Substitutions in a nanobody directed at a Marinovum DUF1428 protein

The target is a DUF1428 domain-containing protein from Marinovum sp., or possibly one domain of it. The site combines a helical surface with neighboring strands and a loop.

Target sequence: MYIEGLVIPVKKDRLEDYRIWAERLAQVFLDHGATRVVESVGHGLEQGKLTSFPRAVMLEDDEVAVFSWMEFPDKETRDTGMTAAFEDPRMGNTDDMPMDGKRIIFGGFETLVDRS

Starting nanobody: EVQLVESGGGLVEAGGSLRLSCVASGLTLGRFNVAWFRQVPGQEREFVSHISWFDGTTYYADSVKGRFTISRDNAKNAMYLQMNELKPDDTAVYYCAATNPFVNNIEKPSEYLFWGQGTQVTVSS

Computed backbone of the complex, before any changes:
Amino acid sequence: MYIEGLVIPVKKDRLEDYRIWAERLAQVFLDHGATRVVESVGHGLEQGKLTSFPRAVMLEDDEVAVFSWMEFPDKETRDTGMTAAFEDPRMGNTDDMPMDGKRIIFGGFETLVDRS
Amino acid sequence: EVQLVESGGGLVEAGGSLRLSCVASGLTLGRFNVAWFRQVPGQEREFVSHISWFDGTTYYADSVKGRFTISRDNAKNAMYLQMNELKPDDTAVYYCAATNPFVNNIEKPSEYLFWGQGTQVTVSS
């Protein structure tokens, strides 16, 4: 299993716009090889002295951090699926994005432990 | 089928200018991160310039800053590299490359999924 993980700063007053946008994008990724998409809003996140979820995205006072991930069977499926997803018309354009794309952090992760 | 096709290479005297073009088919360049790389025989591919899909922010290798300008024309599905004040050290095969929006290291060739076949630029002294 391969994970694409993200932390996204979202303005509190744009969170509903984000939810709607994220639901559409989740279906696009599921149609192109993702097996699960999860979007979670931060709750009680500490600033920390050295590092933290808020610090990682330079979170502003009027924002929440969204912890998001997409599951894929393997890296090859993630690479192929991401390409196909970004050609999909349902992806929209950058004008429709309800957040600051420059502060998003993201990356790919190989699963070390998978228990259910 | 995705194809990236470079053109505009050639022989130019030091101090001269060239404009490279990269035209895509089977891929909408405006939805992807796109970059120019270059390669001298026997060396690794070297990052030259990048334009972000998100907001069109441009990035340049230190060796070309102030001399090269990357641009994009979404209507023509094309990317360009304007090269001014060319030096013999700029002699290389230049490659157009593209990858999906979620790329962490824009300067790393292994992050790029699609590549053109290259166009030769030769700068004589």
């Amino acid at each position: 299993m391969y994970i694409e993980g993200l932390v996204i700063p979202v303005k509190k007053d744009r969170l509903e716009d984000y939810r709607i946008w994220a639901e559409r994008l989740a279906q696009v990724f599921l149609d192109h090889g993702a097996t699960r998409v999860v979007e979670s809003v931060g709750h009680g996140l500490e600033q920390g002295k050295l590092t933290s979820f808020p610090r990682a995205v330079m979170l502003e006072d009027d924002e929440v951090a969204v912890f998001s991930w997409m599951e894929f069977p393997d890296k090859e499926t993630r690479d192929t699926g991401m390409t196909a997803a970004f050609e999909d018309p349902r992806m929209g354009n950058t004008d429709d994005m309800p957040m600051d794309g420059k502060r998003i952090i993201f990356g790919g992760f190989e699963t070390l432990v998978d228990r259910s | 089928e995705v194809q990236l096709v470079e053109s505009g290479g050639g022989l130019v005297e030091a101090g001269g200018s060239l404009r490279l073009s990269c035209v895509a088919s089977g891929l909408t360049l405006g939805r992807f991160n796109v970059a120019w790389f270059r390669q001298v025989p026997g060396q690794e591919r070297e990052f030259v310039s990048h334009i972000s899909w998100f907001d069109g922010t441009t990035y340049y290798a230190d060796s070309v800053k102030g001399r090269f300008t990357i641009s994009r024309d979404n209507a023509k599905n094309a990317m360009y590299l304007q090269m001014n004040e060319l030096k013999p050290d700029d002699t290389a095969v230049y490659y157009c490359a593209a990858t999906n929006p979620f790329v962490n290291n824009i300067e790393k060739p292994s992050e790029y999924l699609f590549w053109g076949q290259g166009t030769q630029v030769t700068v004589s002294s």

The structures and binding effects here are all computed estimates, which only experiments could confirm. Numbering runs sequentially along each chain and follows no antibody scheme. Each mutant is made from, and compared with, the best design so far, called the reference.

With lysine in place of Arg31 in CDR1 and aspartate in place of Thr57 in CDR2, the binder is predicted to perform better than the starting design. Arg31 hydrogen-bonds to the target backbone at Phe86, Glu87 and Asp88, whereas lysine only grazes that stretch. Thr57 hardly reaches target Lys102, but aspartate forms a salt bridge with it, and binder Leu113 gains contact with target Asp79. The charge pairing plausibly drives the gain, though neither substitution is tested alone. Both are carried forward.

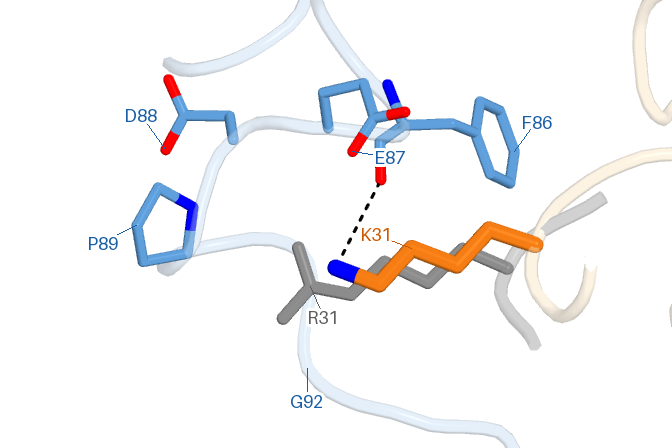
Lysine in place of Arg31 near target Phe86, Glu87 and Asp88, with the old side chain gray, the new one orange and target residues blue. Dashes in these pictures mark polar contacts in a single prediction; the text follows the consensus of the predictions, so the two can differ.

Once phenylalanine stands in place of Pro101 in CDR3, binding is expected to decrease. Proline rests against target Phe86, and the mutant cannot be placed reliably. The larger ring may not fit, or the loop may need proline's rigidity.

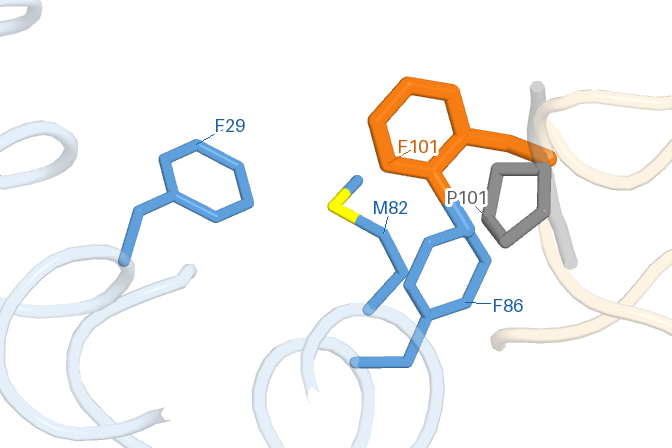
Phenylalanine in place of Pro101, with target Phe29, Met82 and Phe86.

Applied to the reference, tyrosine in place of Phe102 in CDR3 strongly disfavors binding in the prediction. The phenylalanine lies among target Glu4, Leu6, Met82, Phe86 and Phe106, and its backbone hydrogen-bonds to Arg78. The mutant has no dependable pose, so I can only infer that a hydroxyl is costly in this largely hydrophobic pocket.

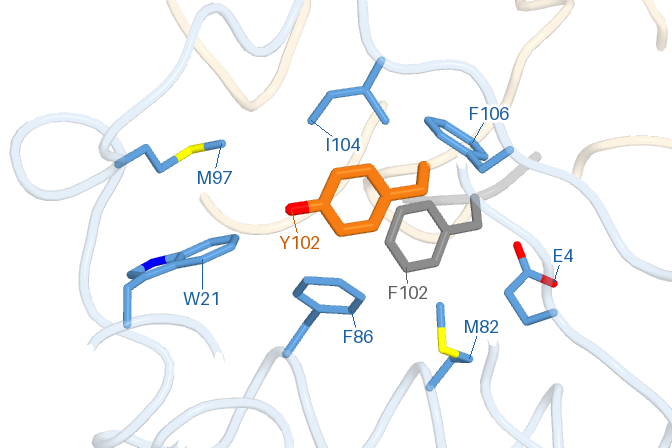
Tyrosine in place of Phe102, with target residues including Glu4, Met82, Phe86 and Phe106.

Glutamine in place of Trp53 and glycine in place of Phe54, both in CDR2, render the modelled binder much less sticky. The tryptophan covers target Phe86 and Thr94, and the phenylalanine Thr94, Met97, Gly101 and Lys102. The mutant's placement is uncertain, probably because so much nonpolar surface disappears at once.

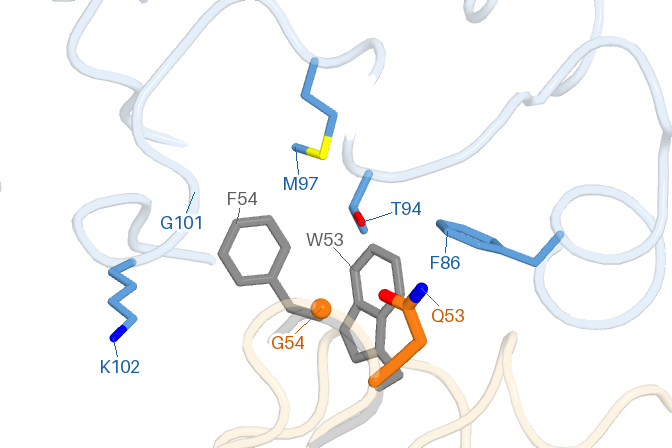
Glutamine in place of Trp53 and glycine in place of Phe54, laid onto the earlier design's pose beside target Phe86, Thr94, Met97, Gly101 and Lys102.

Against the target, the mutant with aspartate in place of Asn100 in CDR3 is predicted to perform far better than the reference. Asparagine simply lies against target Met82. Aspartate keeps that contact and adds a salt bridge to Arg78, which apparently outweighs the like charge of nearby Asp79. Target Phe86 also trades contact with binder Trp53 for Phe32. This mutant becomes the reference.

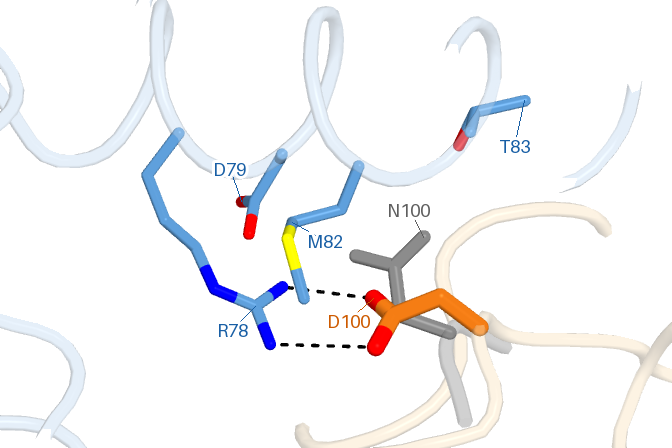
Aspartate in place of Asn100, with target Arg78, Asp79, Met82 and Thr83.

With asparagine in place of Asp55 and serine in place of Asp57 in CDR2, binding is expected to fall. Each aspartate forms a salt bridge with target Lys102, whereas asparagine only brushes it and serine makes no lasting contact. The lysine seems to prefer acidic partners, though their separate contributions are unresolved.

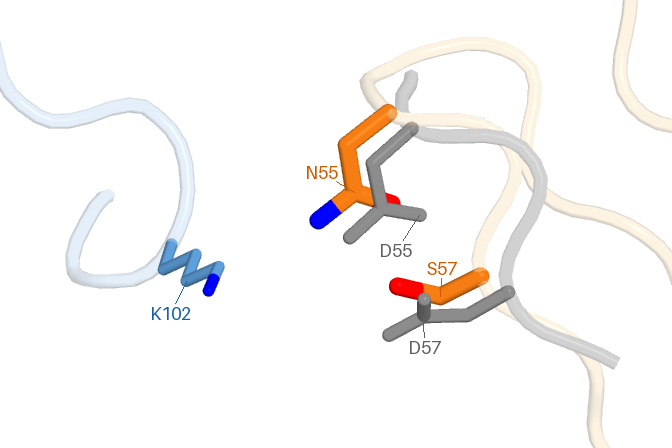
Asparagine in place of Asp55 and serine in place of Asp57, with target Lys102.

Phenylalanine in place of Leu113 in CDR3 is computed to disfavor binding. Both side chains lie against target Asp79, so the contacts do not explain the loss.

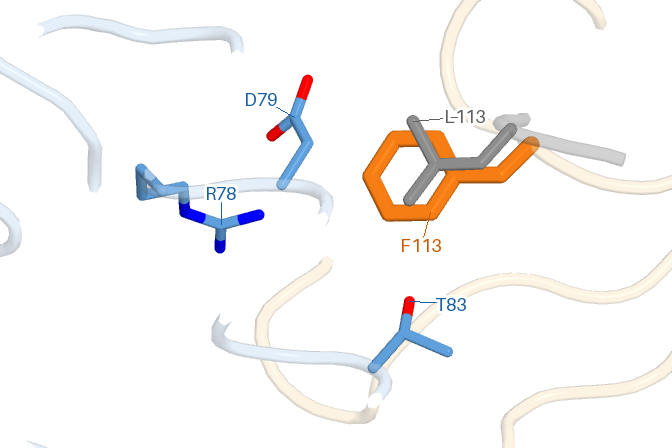
Phenylalanine in place of Leu113, with target Arg78, Asp79 and Thr83.

Tryptophan in place of Phe102 makes the binder less sticky in the prediction. It keeps the phenylalanine's contacts in the pocket, which in this reference include target Met70, and also reaches Phe29. Touching more of the target is evidently not enough; the bulkier ring, with its polar NH, may fit less comfortably.

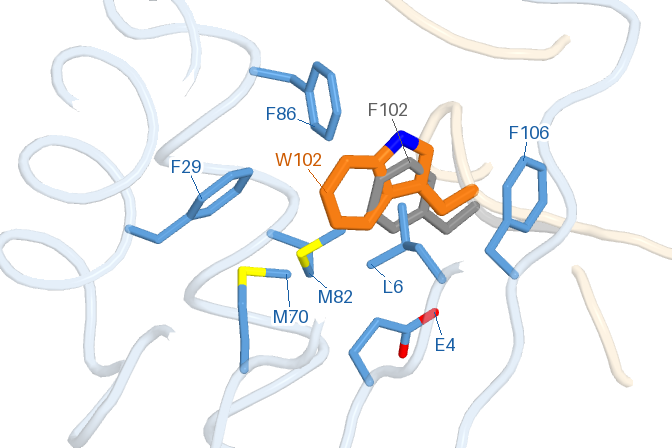
Tryptophan in place of Phe102, with target Glu4, Leu6, Phe29, Met70, Met82, Phe86 and Phe106.

The mutant with leucine in place of Phe32 in CDR1 and glutamine in place of Asp55 is predicted to perform far worse than the reference. Phe32 spreads across target Thr83, Phe86 and Glu87, while leucine only skims the latter two. Glutamine reduces the Lys102 salt bridge to a hydrogen bond. Either loss could matter, and a new contact between binder Trp53 and target Met97 does not compensate.

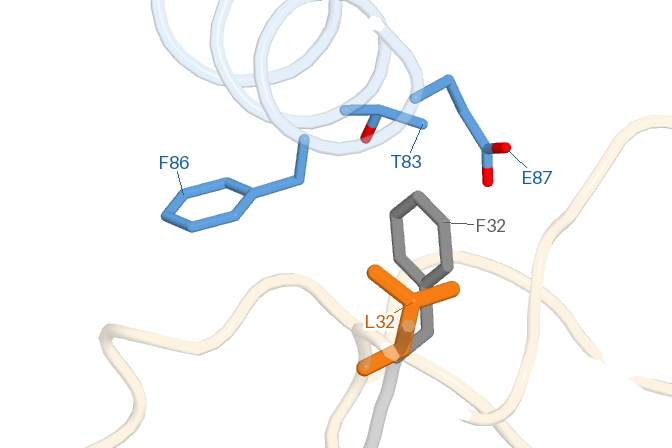
Leucine in place of Phe32, with target Thr83, Phe86 and Glu87.

Once isoleucine stands in place of Leu27 in CDR1 and asparagine in place of Phe102, binding is expected to drop sharply. Either residue at 27 makes only glancing contact with target Thr83 and Glu87. Asparagine retains Met82 and Phe106 but loses the rest of the pocket; binder Phe32 also leaves target Phe86, while Trp53 gains Met97. A small polar group underfilling the pocket is the likelier cause.

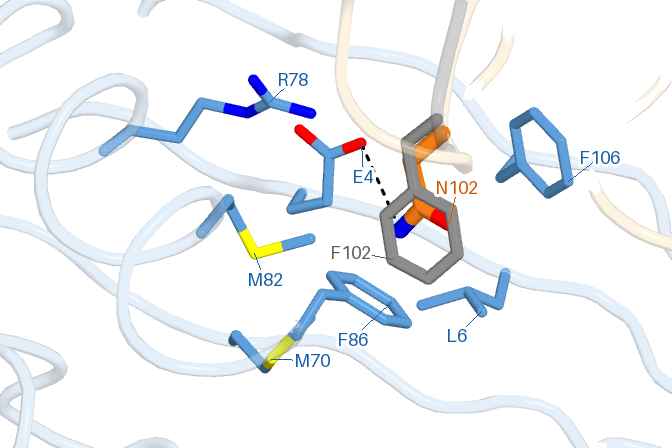
Asparagine in place of Phe102, with target residues including Leu6, Met82, Phe86 and Phe106.

Applied together, arginine in place of Lys31 and histidine in place of Phe102 are predicted to disfavor binding strongly. The lysine sits loosely by target Phe86 and Glu87, the phenylalanine fills the pocket, and the mutant yields no trustworthy pose. Since the starting design docks with Arg31, suspicion falls on the smaller, more polar histidine ring.

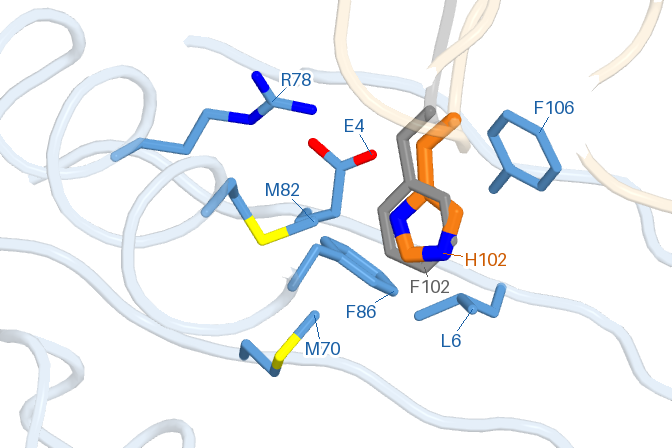
Histidine in place of Phe102, with target residues including Leu6, Met82, Phe86 and Phe106.

Leucine in place of Thr28 in CDR1, with tyrosine in place of Phe102, renders the modelled binder much less sticky. Leucine keeps the backbone hydrogen bond to target Glu87 but replaces threonine's side-chain bond with simple packing. Tyrosine is placed this time, keeping the pocket contacts and adding Phe29 and a backbone bond to Arg78, while binder Trp53 gains target Met97. Tyrosine's earlier predicted loss on its own suggests that it contributes here, leaving the cost at 28 unknown.

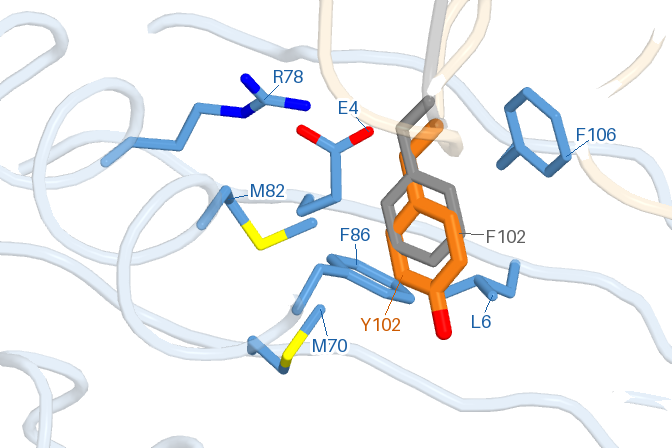
Tyrosine in place of Phe102, with target residues including Leu6, Arg78, Met82, Phe86 and Phe106.

Against the target, the mutant with leucine in place of Phe54 and threonine in place of Asp100 is predicted to outperform the reference. Leucine preserves the packing from target Thr94 to Lys102 and adds a backbone hydrogen bond to Thr94. Threonine exchanges the Arg78 salt bridge for a hydrogen bond, keeps Met82, reaches Thr83 and removes the like charge beside Asp79. Binder Trp53 regains target Phe86, while Phe102 loses Glu4 and Met70. The credit cannot be divided, and both substitutions enter the reference.

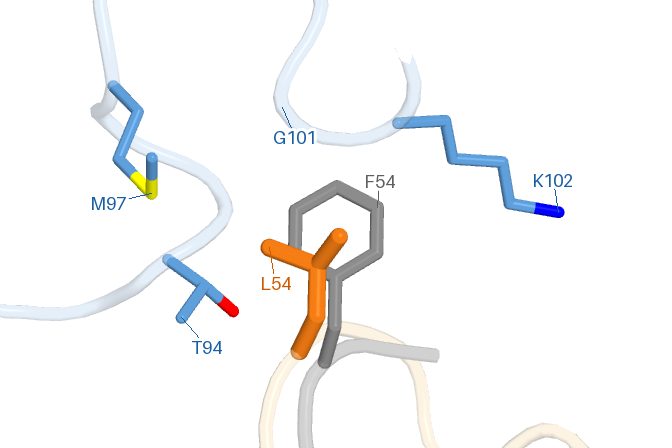
Leucine in place of Phe54, with target Thr94, Met97, Gly101 and Lys102.

With alanine in place of Pro101, binding is expected to decrease greatly. Alanine still touches target Phe86, but neighboring Thr100 gives up Arg78 and Thr83 for Phe86, and Trp53 loses Phe86. Binder Lys31 gains a hydrogen bond to the Glu87 backbone. Since both larger and smaller replacements fare worse, proline probably holds CDR3 in shape.

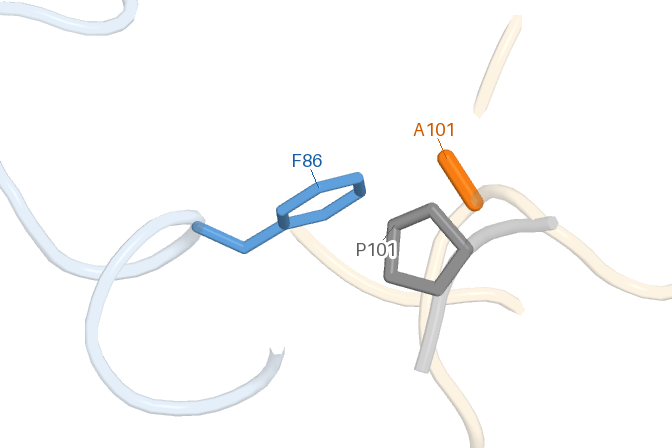
Alanine in place of Pro101, with target Phe86.

Glutamate in place of Asn104 in CDR3 strongly disfavors binding in the prediction. Asparagine lies against target Phe106 and hydrogen-bonds to its backbone, whereas the mutant has no reliable placement. Glutamate is longer, charged and lacks a side-chain donor, any of which might spoil that pairing.

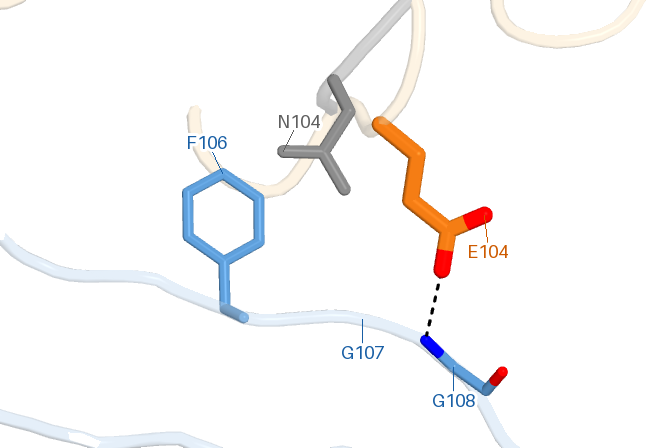
Glutamate in place of Asn104, with target Phe106, Gly107 and Gly108.

The best design overall carries Lys31, Leu54, Asp57 and Thr100. It is predicted to bind far better than the starting nanobody, with a confidently modelled interface.

Its sequence: EVQLVESGGGLVEAGGSLRLSCVASGLTLGKFNVAWFRQVPGQEREFVSHISWLDGDTYYADSVKGRFTISRDNAKNAMYLQMNELKPDDTAVYYCAATTPFVNNIEKPSEYLFWGQGTQVTVSS

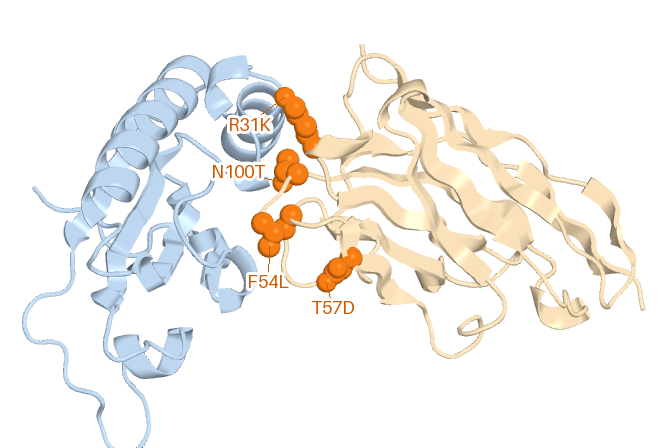
The whole final complex, with the target pale blue, the binder pale orange and side chains that differ from the start as orange spheres.

For this target, the predictions favor phenylalanine at binder position 102, in the pocket of Leu6, Met82, Phe86 and Phe106, flanked by proline at 101 and asparagine at 104. At 100 they favor a short side chain that bonds to target Arg78: aspartate, or threonine as tested alongside Leu54. Judging from paired substitutions, CDR2 should offer hydrophobic bulk at 53 and 54 and acids at 55 and 57 for target Lys102, while CDR1 keeps Phe32 against the helix and Thr28 bonded to Glu87. They argue against polar or larger replacements at 102, replacing Pro101, glutamate at 104, phenylalanine at 113, and stripping CDR2 of its bulk or its negative charge.